# A helical minibinder for a Citrobacter transcriptional regulator

The target, a helix-turn-helix transcriptional regulator from Citrobacter: MTDMKNEDASLLEINTPLIDMLFITEYTGMTGKWFYKIISEGKFPKPIKPVRSSHWKVSEVEIWMQESIMESGGK

The starting binder, 72 residues long: SKKKKAEEEEESEEELIEKIMILMPMFRLAKRLAEYIYKNYGDPKRAKRLYKKADKIRKIIIKLIKKIAASQ

Predicted starting complex, target first:
Amino acid sequence: MTDMKNEDASLLEINTPLIDMLFITEYTGMTGKWFYKIISEGKFPKPIKPVRSSHWKVSEVEIWMQESIMESGGK
Amino acid sequence: SKKKKAEEEEESEEELIEKIMILMPMFRLAKRLAEYIYKNYGDPKRAKRLYKKADKIRKIIIKLIKKIAASQ
């Protein structure tokens, strides 16, 4: 019990959900082609390898959102 | 002097539109992720963080739209 707090801190990234291209395109109204274009431009995170279909960690998408907010003058 | 004036605005209308084109799908995705995390992972704290990000993104989009309108 006492050591679980330190392990919980190191395990936060392990418990991140994954989403796929269908999830992203269905709810953004953008095409997969559009997303692959902005991936190539460094404006969206690269998909996880070695997955056969494109997947992303939600934590990486959250970081992308936060970095974009800060770059645009948000908090 | 004319070059200096253009640079003092920092961003052209095209640059502002490009930002909006990224931020709009980002806003929609943040809301969807918040709902998904809440319903499927039972993590209301993370979902709340994502809803707050969506609200921040929405405010930035509105600010950018107003900048474009003011420059017309």
């Amino acid at each position: 019990m006492t050591d679980m707090k330190n392990e919980d801190a190191s395990l936060l990234e392990i418990n991140t959900p994954l989403i796929d291209m269908l999830f992203i395109t269905e709810y953004t109204g953008m095409t997969g082609k559009w997303f692959y274009k902005i991936i190539s431009e460094g404006k969206f995170p690269k998909p996880i390898k070695p997955v056969r279909s494109s997947h992303w960690k939600v934590s990486e998408v959250e970081i992308w959102m936060q970095e974009s907010i800060m770059e645009s003058g948000g908090k | 002097s004319k070059k200096k004036k253009a640079e003092e605005e920092e961003e052209s209308e095209e640059e502002l539109i490009e930002k909006i084109m990224i931020l709009m799908p980002m806003f929609r995705l943040a809301k969807r992720l918040a709902e998904y995390i809440y319903k499927n992972y039972g993590d209301p704290k993370r979902a709340k963080r994502l809803y707050k990000k969506a609200d921040k993104i929405r405010k930035i989009i509105i600010k950018l739209i107003k900048k474009i309108a003011a420059s017309q």

The site was largely hydrophobic. The binder's first helix ran from target Trp34 and Ile38, past Trp64 and Met65, to Phe23 and Pro17. Its second helix followed target Glu62, Gln66 and Ile69. All structures and binding outcomes here came from computation, not measurement.

Each trial changed several binder residues in the best design so far, called the reference.

## The central patch and its borders

Trial 1 changed glutamate 18 to asparagine, methionine 26 to isoleucine, arginine 28 to lysine and leucine 50 to glutamine. With these changes, the binder was predicted to grip far more loosely than the reference. Binder Met26 had rested against target Trp64, Met65 and Ser68, while binder Arg28 had hydrogen-bonded to the backbone of target Thr28. Either fit may have suffered, but the variant could not be placed reliably.

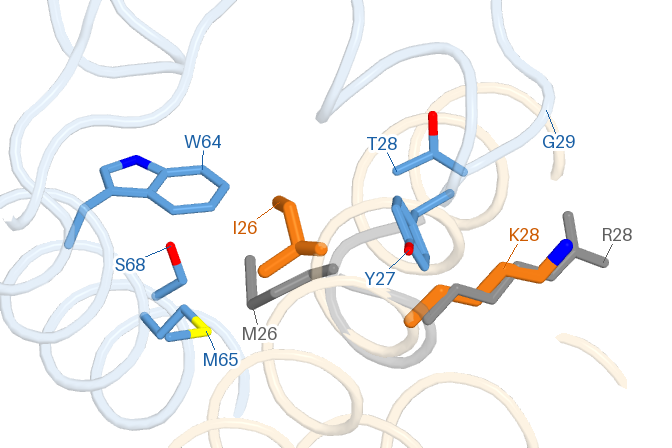
Methionine 26 to isoleucine and arginine 28 to lysine beside target Thr28, Trp64 and Met65, with old side chains gray, new ones orange and target residues blue. The close-ups each come from a single predicted structure, whose polar contacts are dashed; the description keeps to bonds found in a majority of the models.

Trial 2 changed methionine 26 to glutamine and arginine 32 to glutamine, which greatly weakened predicted binding. No dependable complex emerged. Glutamine would bring a polar amide to the patch around target Trp64, and might not reach target Tyr27, to which binder Arg32 had hydrogen-bonded.

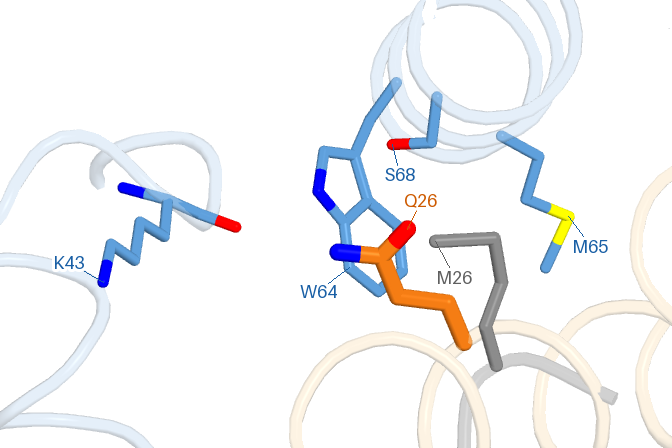
Methionine 26 to glutamine, overlaid on the reference pose near target Trp64, Met65 and Ser68.

Trial 3, tyrosine 36 to methionine with leucine 50 to tyrosine, amounted to a predicted downgrade. Binder Met36 kept the contact with target Phe23 and added Pro17, while binder Tyr50 stayed against target Glu62 and gained a hydrogen bond to it. These added contacts did not explain the decline.

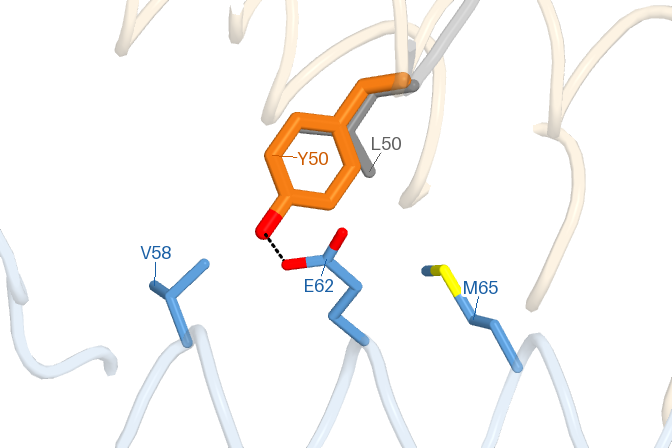
Leucine 50 to tyrosine beside target Val58, Glu62 and Met65.

Trial 4, arginine 32 to methionine with leucine 33 to methionine, appeared to impair modelled binding severely. Binder Leu33 had nestled among target Ile19, Phe23 and Val58. A more flexible chain there, with no arginine to bond to target Tyr27, may have loosened the fit, although the new geometry was uncertain.

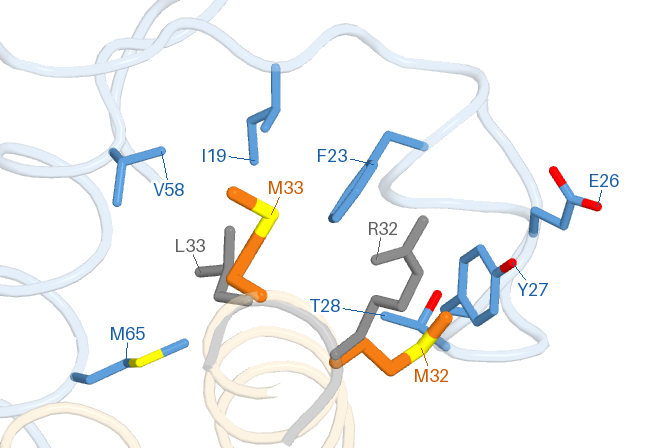
Leucine 33 to methionine and arginine 32 to methionine, overlaid on the reference pose near target Ile19, Phe23, Tyr27 and Val58.

## Around target Glu62

Trial 5 changed tyrosine 36 to methionine and arginine 46 to serine. So altered, the binder was expected to hold more tightly, and it became the reference. Binder Met36 again reached target Pro17 as well as Phe23. Ser46 gave up the binder's salt bridge from that position to target Glu62, but binder Lys53 formed one instead and hydrogen-bonded to target Gln66. Since trial 3 shared Met36, the difference between them lay at positions 46 and 50.

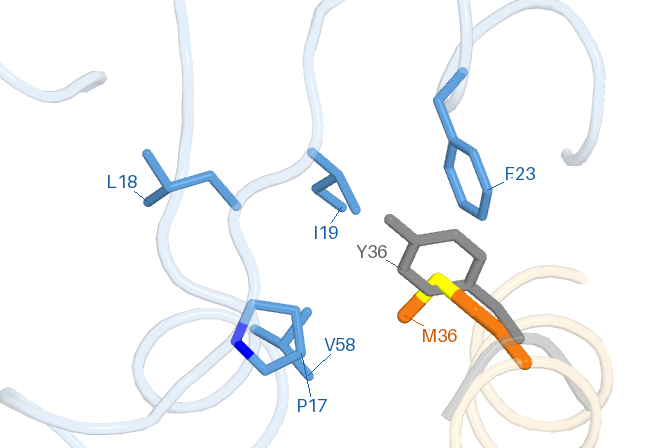
Tyrosine 36 to methionine beside target Pro17 and Phe23.

Trial 6 changed isoleucine 22 to glutamate and lysine 53 to aspartate, sharply weakening computed binding. The binder had no trustworthy placement. Plausibly, one carboxylate was ill suited to target Trp34 and Ile38, which binder Ile22 had covered, while the other repelled target Glu62.

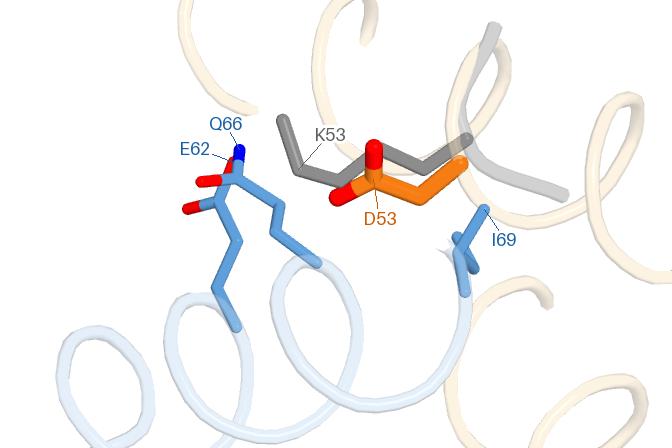
Lysine 53 to aspartate near target Glu62, Gln66 and Ile69.

Trial 7 changed lysine 53 to isoleucine, isoleucine 57 to threonine, arginine 58 to leucine and lysine 63 to arginine. The set counted as a predicted upgrade and became the reference. Binder Ile53 lost the lysine's polar bonds but lay against target Met65 as well as Glu62, Gln66 and Ile69, suggesting that nonpolar packing could repay a lost salt bridge.

On the binder, Thr57 only grazed target Ile69, Leu58 made no steady contact and Arg63 brushed target Ser72 and Gly73. Elsewhere, binder Met26 gained target Ile69 and binder Ile60 gained target Gly74, while binder Glu18 lost a salt bridge to target Lys43. No single change could be credited.

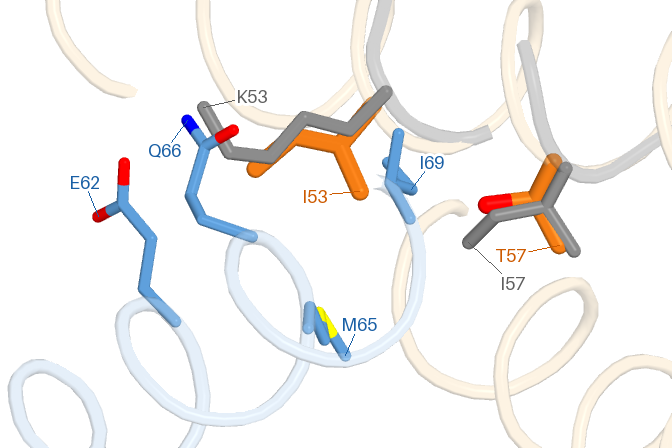
Lysine 53 to isoleucine and isoleucine 57 to threonine beside target Glu62, Met65, Gln66 and Ile69.

## Around the target's tryptophans

Trial 8, methionine 26 to isoleucine with arginine 32 to glycine, appeared to impair predicted binding. The shorter Ile26 no longer reached target Ser68, and Gly32 scarcely met target Phe23 and Tyr27, where the arginine had lain. Binder Ile22, Pro25 and Leu29 also lost contacts, perhaps because glycine, a poor helix former, unsettled the first helix.

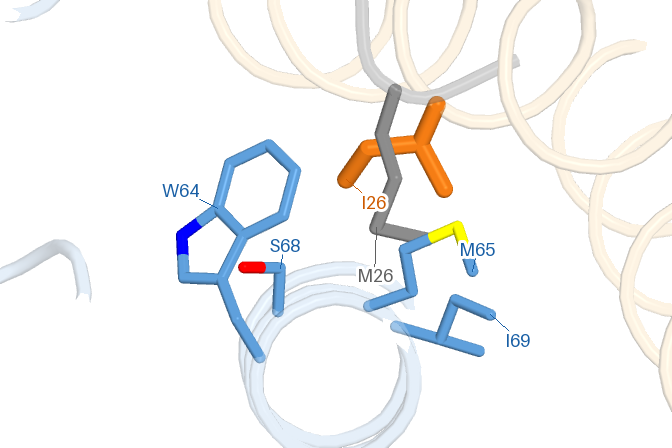
Methionine 26 to isoleucine beside target Trp64, Met65, Ser68 and Ile69.

Trial 9 changed serine 12 to threonine and leucine 23 to histidine. Afterwards, the modelled grip was looser than that of the reference. Binder position 12, in a loop, still made no steady contact, while His23 skimmed target Ser68 as well as the Ser72 that leucine had grazed. Binder Met26 lost target Ile69, and binder Ile60 lost target Gly74. Binder Glu18 regained target Lys43 but approached the like charge of target Glu41, so the cost may have been indirect.

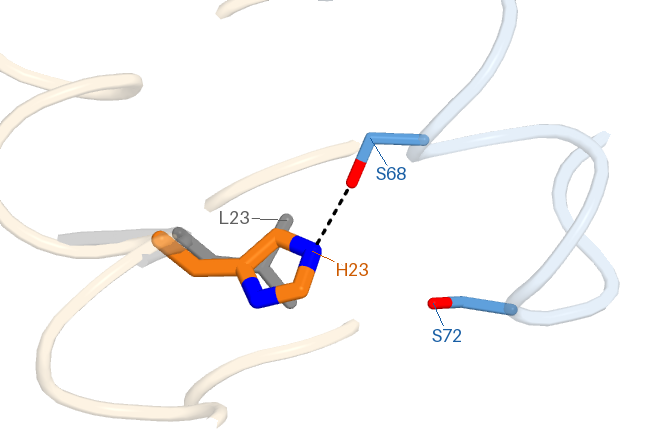
Leucine 23 to histidine near target Ser68 and Ser72.

Trial 10 changed isoleucine 22 to threonine, arginine 28 to lysine, aspartate 43 to histidine and leucine 50 to arginine. Together they greatly weakened predicted binding and left the arrangement unresolved. Binder Arg50 might have paired with target Glu62, which the leucine had touched, but any such benefit was apparently outweighed, perhaps by poorer cover of target Trp34 and Ile38.

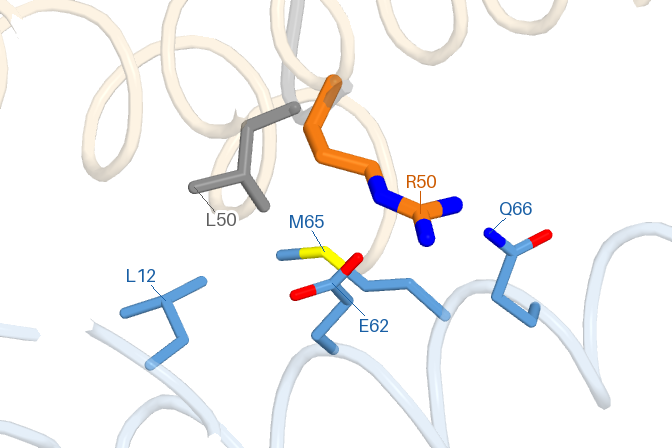
Leucine 50 to arginine, overlaid on the reference pose near target Glu62, Met65 and Gln66.

Trial 11, isoleucine 22 to methionine with arginine 28 to asparagine, represented a large computed downgrade. Binder Met22 still covered target Trp34 and Ile38, but the short Asn28 lost the backbone hydrogen bond to target Thr28 and hardly touched it. That loss was a plausible cause, although binder Arg32 also left target Phe23 and binder Met36 left target Pro17.

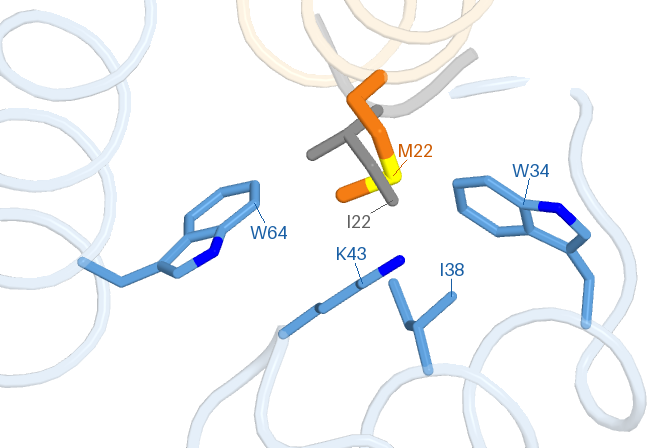
Isoleucine 22 to methionine beside target Trp34 and Ile38.

## Target Phe23 and the neighbouring surface

Trial 12, leucine 33 to tyrosine with serine 46 to glycine, appeared to damage modelled binding badly. Binder Tyr33 kept target Phe23 and Val58 but lost Ile19, and binder Met36 and Ile37 both left target Pro17, as though the ring were too bulky to seat. Binder Arg32 traded target Phe23 for backbone hydrogen bonds to Glu26 and Tyr27, while binder position 46 remained out of steady contact.

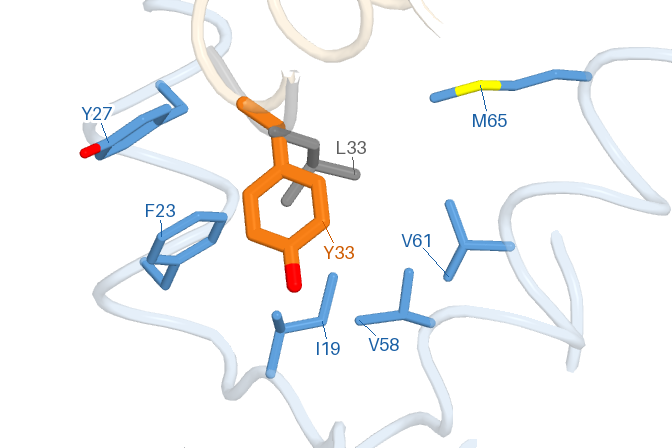
Leucine 33 to tyrosine among target Ile19, Phe23 and Val58.

Trial 13 changed leucine 29 to lysine, methionine 36 to isoleucine, isoleucine 37 to tyrosine and tyrosine 41 to phenylalanine. With these in place, the binder was expected to hold far more loosely, and no credible pose emerged. Binder Leu29 had sat among target Phe23, Ile24, Thr28 and Met65, probably a costly place to bury a charge. The other three positions had all touched target Pro17.

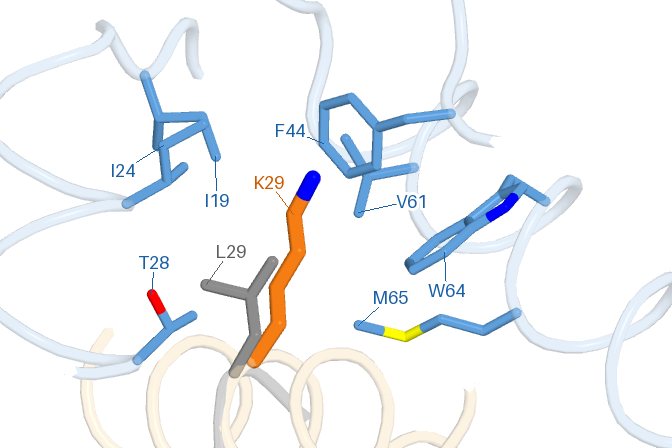
Leucine 29 to lysine, overlaid on the reference pose near target Ile24, Thr28 and Met65.

Trial 14 changed arginine 32 to leucine and lysine 56 to leucine, weakening predicted binding drastically. Binder Arg32 had lain along target Phe23 and Tyr27, and binder Lys56 against target Ile69. Long chains with charged tips may suit these margins better than leucine, though no reliable structure was available to show it.

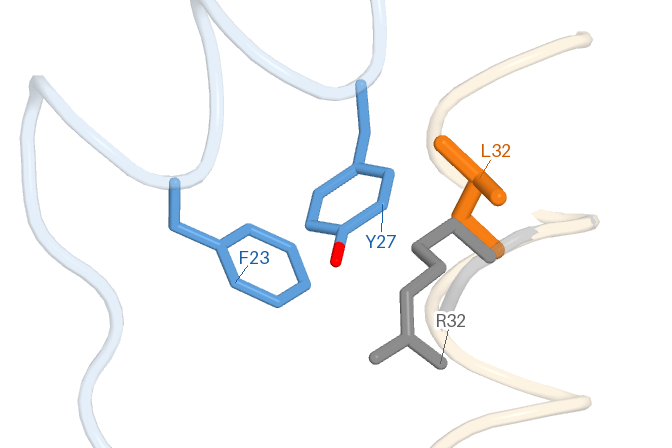
Arginine 32 to leucine, overlaid on the reference pose near target Phe23 and Tyr27.

Trial 15 changed leucine 23 to isoleucine, leucine 29 to phenylalanine, leucine 33 to methionine and lysine 45 to glutamate. This was a steep predicted downgrade, with the binder's placement uncertain. Binder positions 23 and 45 had made little or no contact, so reshaping the two leucines against target Phe23 seemed the likelier cause.

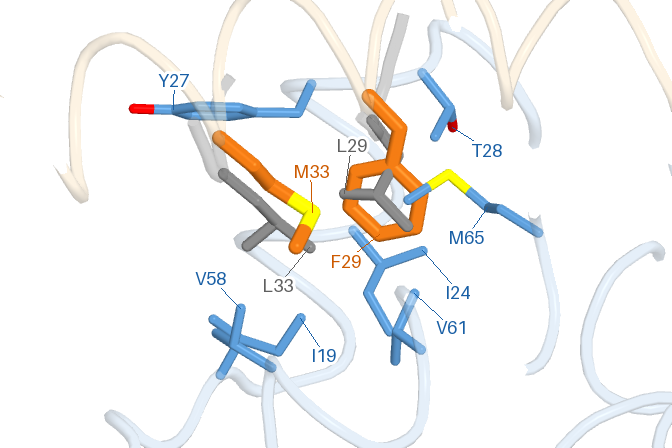
Leucine 29 to phenylalanine and leucine 33 to methionine near target Ile19, Ile24, Val58 and Met65.

Trial 16, isoleucine 22 to serine with methionine 26 to tyrosine, appeared to impair computed binding severely. No convincing complex was obtained. Serine may have left target Trp34 and Ile38 uncovered, while tyrosine may have crowded target Trp64 and Met65.

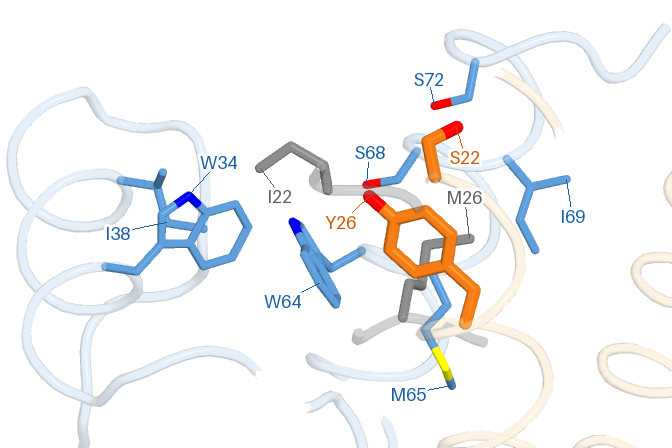
Methionine 26 to tyrosine and isoleucine 22 to serine near target Trp34, Ile38, Trp64 and Met65.

## The whole interface

The best design came from trial 7. It carried Met36 and Ser46 from trial 5, together with Ile53, Thr57, Leu58 and Arg63, and was predicted to bind far better than the start, through a confidently modelled interface.

The final binder: SKKKKAEEEEESEEELIEKIMILMPMFRLAKRLAEMIYKNYGDPKSAKRLYKIADKTLKIIIRLIKKIAASQ

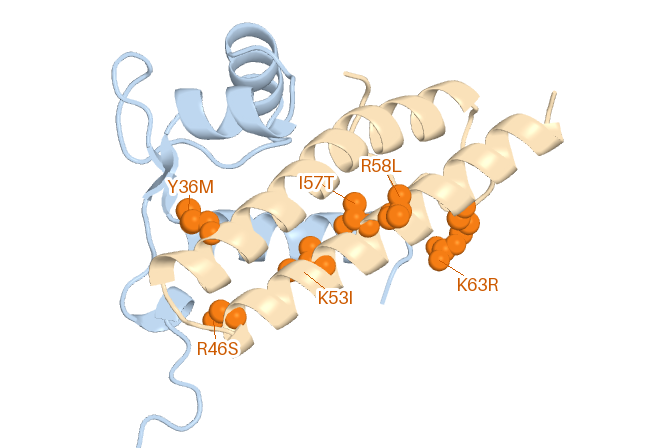
The final complex, with the target pale blue, the binder pale orange and side chains that differ from the start as orange spheres.

Because changes always came in groups, preferences at single positions remained inferences. On the binder's first helix, the predictions favored closely fitted nonpolar side chains: Ile22 against target Trp34 and Ile38, Met26 against target Trp64 and Met65, and Leu29 and Leu33 around target Phe23. Beside these they favored arginine at 28, for the backbone of target Thr28, and at 32, for target Tyr27, while methionine at 36 reached target Pro17. On the second helix, they favored leucine at 50 beside target Glu62 and isoleucine at 53 across target Met65 and Ile69, with binder Arg49 supplying a salt bridge to target Glu62.

The predictions disfavored designs that put polar groups, charges or aromatic rings at binder positions 22, 26, 29, 33 or 50, replaced Arg28 or Arg32, or set an acid opposite target Glu62. Even designs with conservative replacements in the nonpolar row fared worse, suggesting that this target selects for side-chain shape as well as hydrophobicity.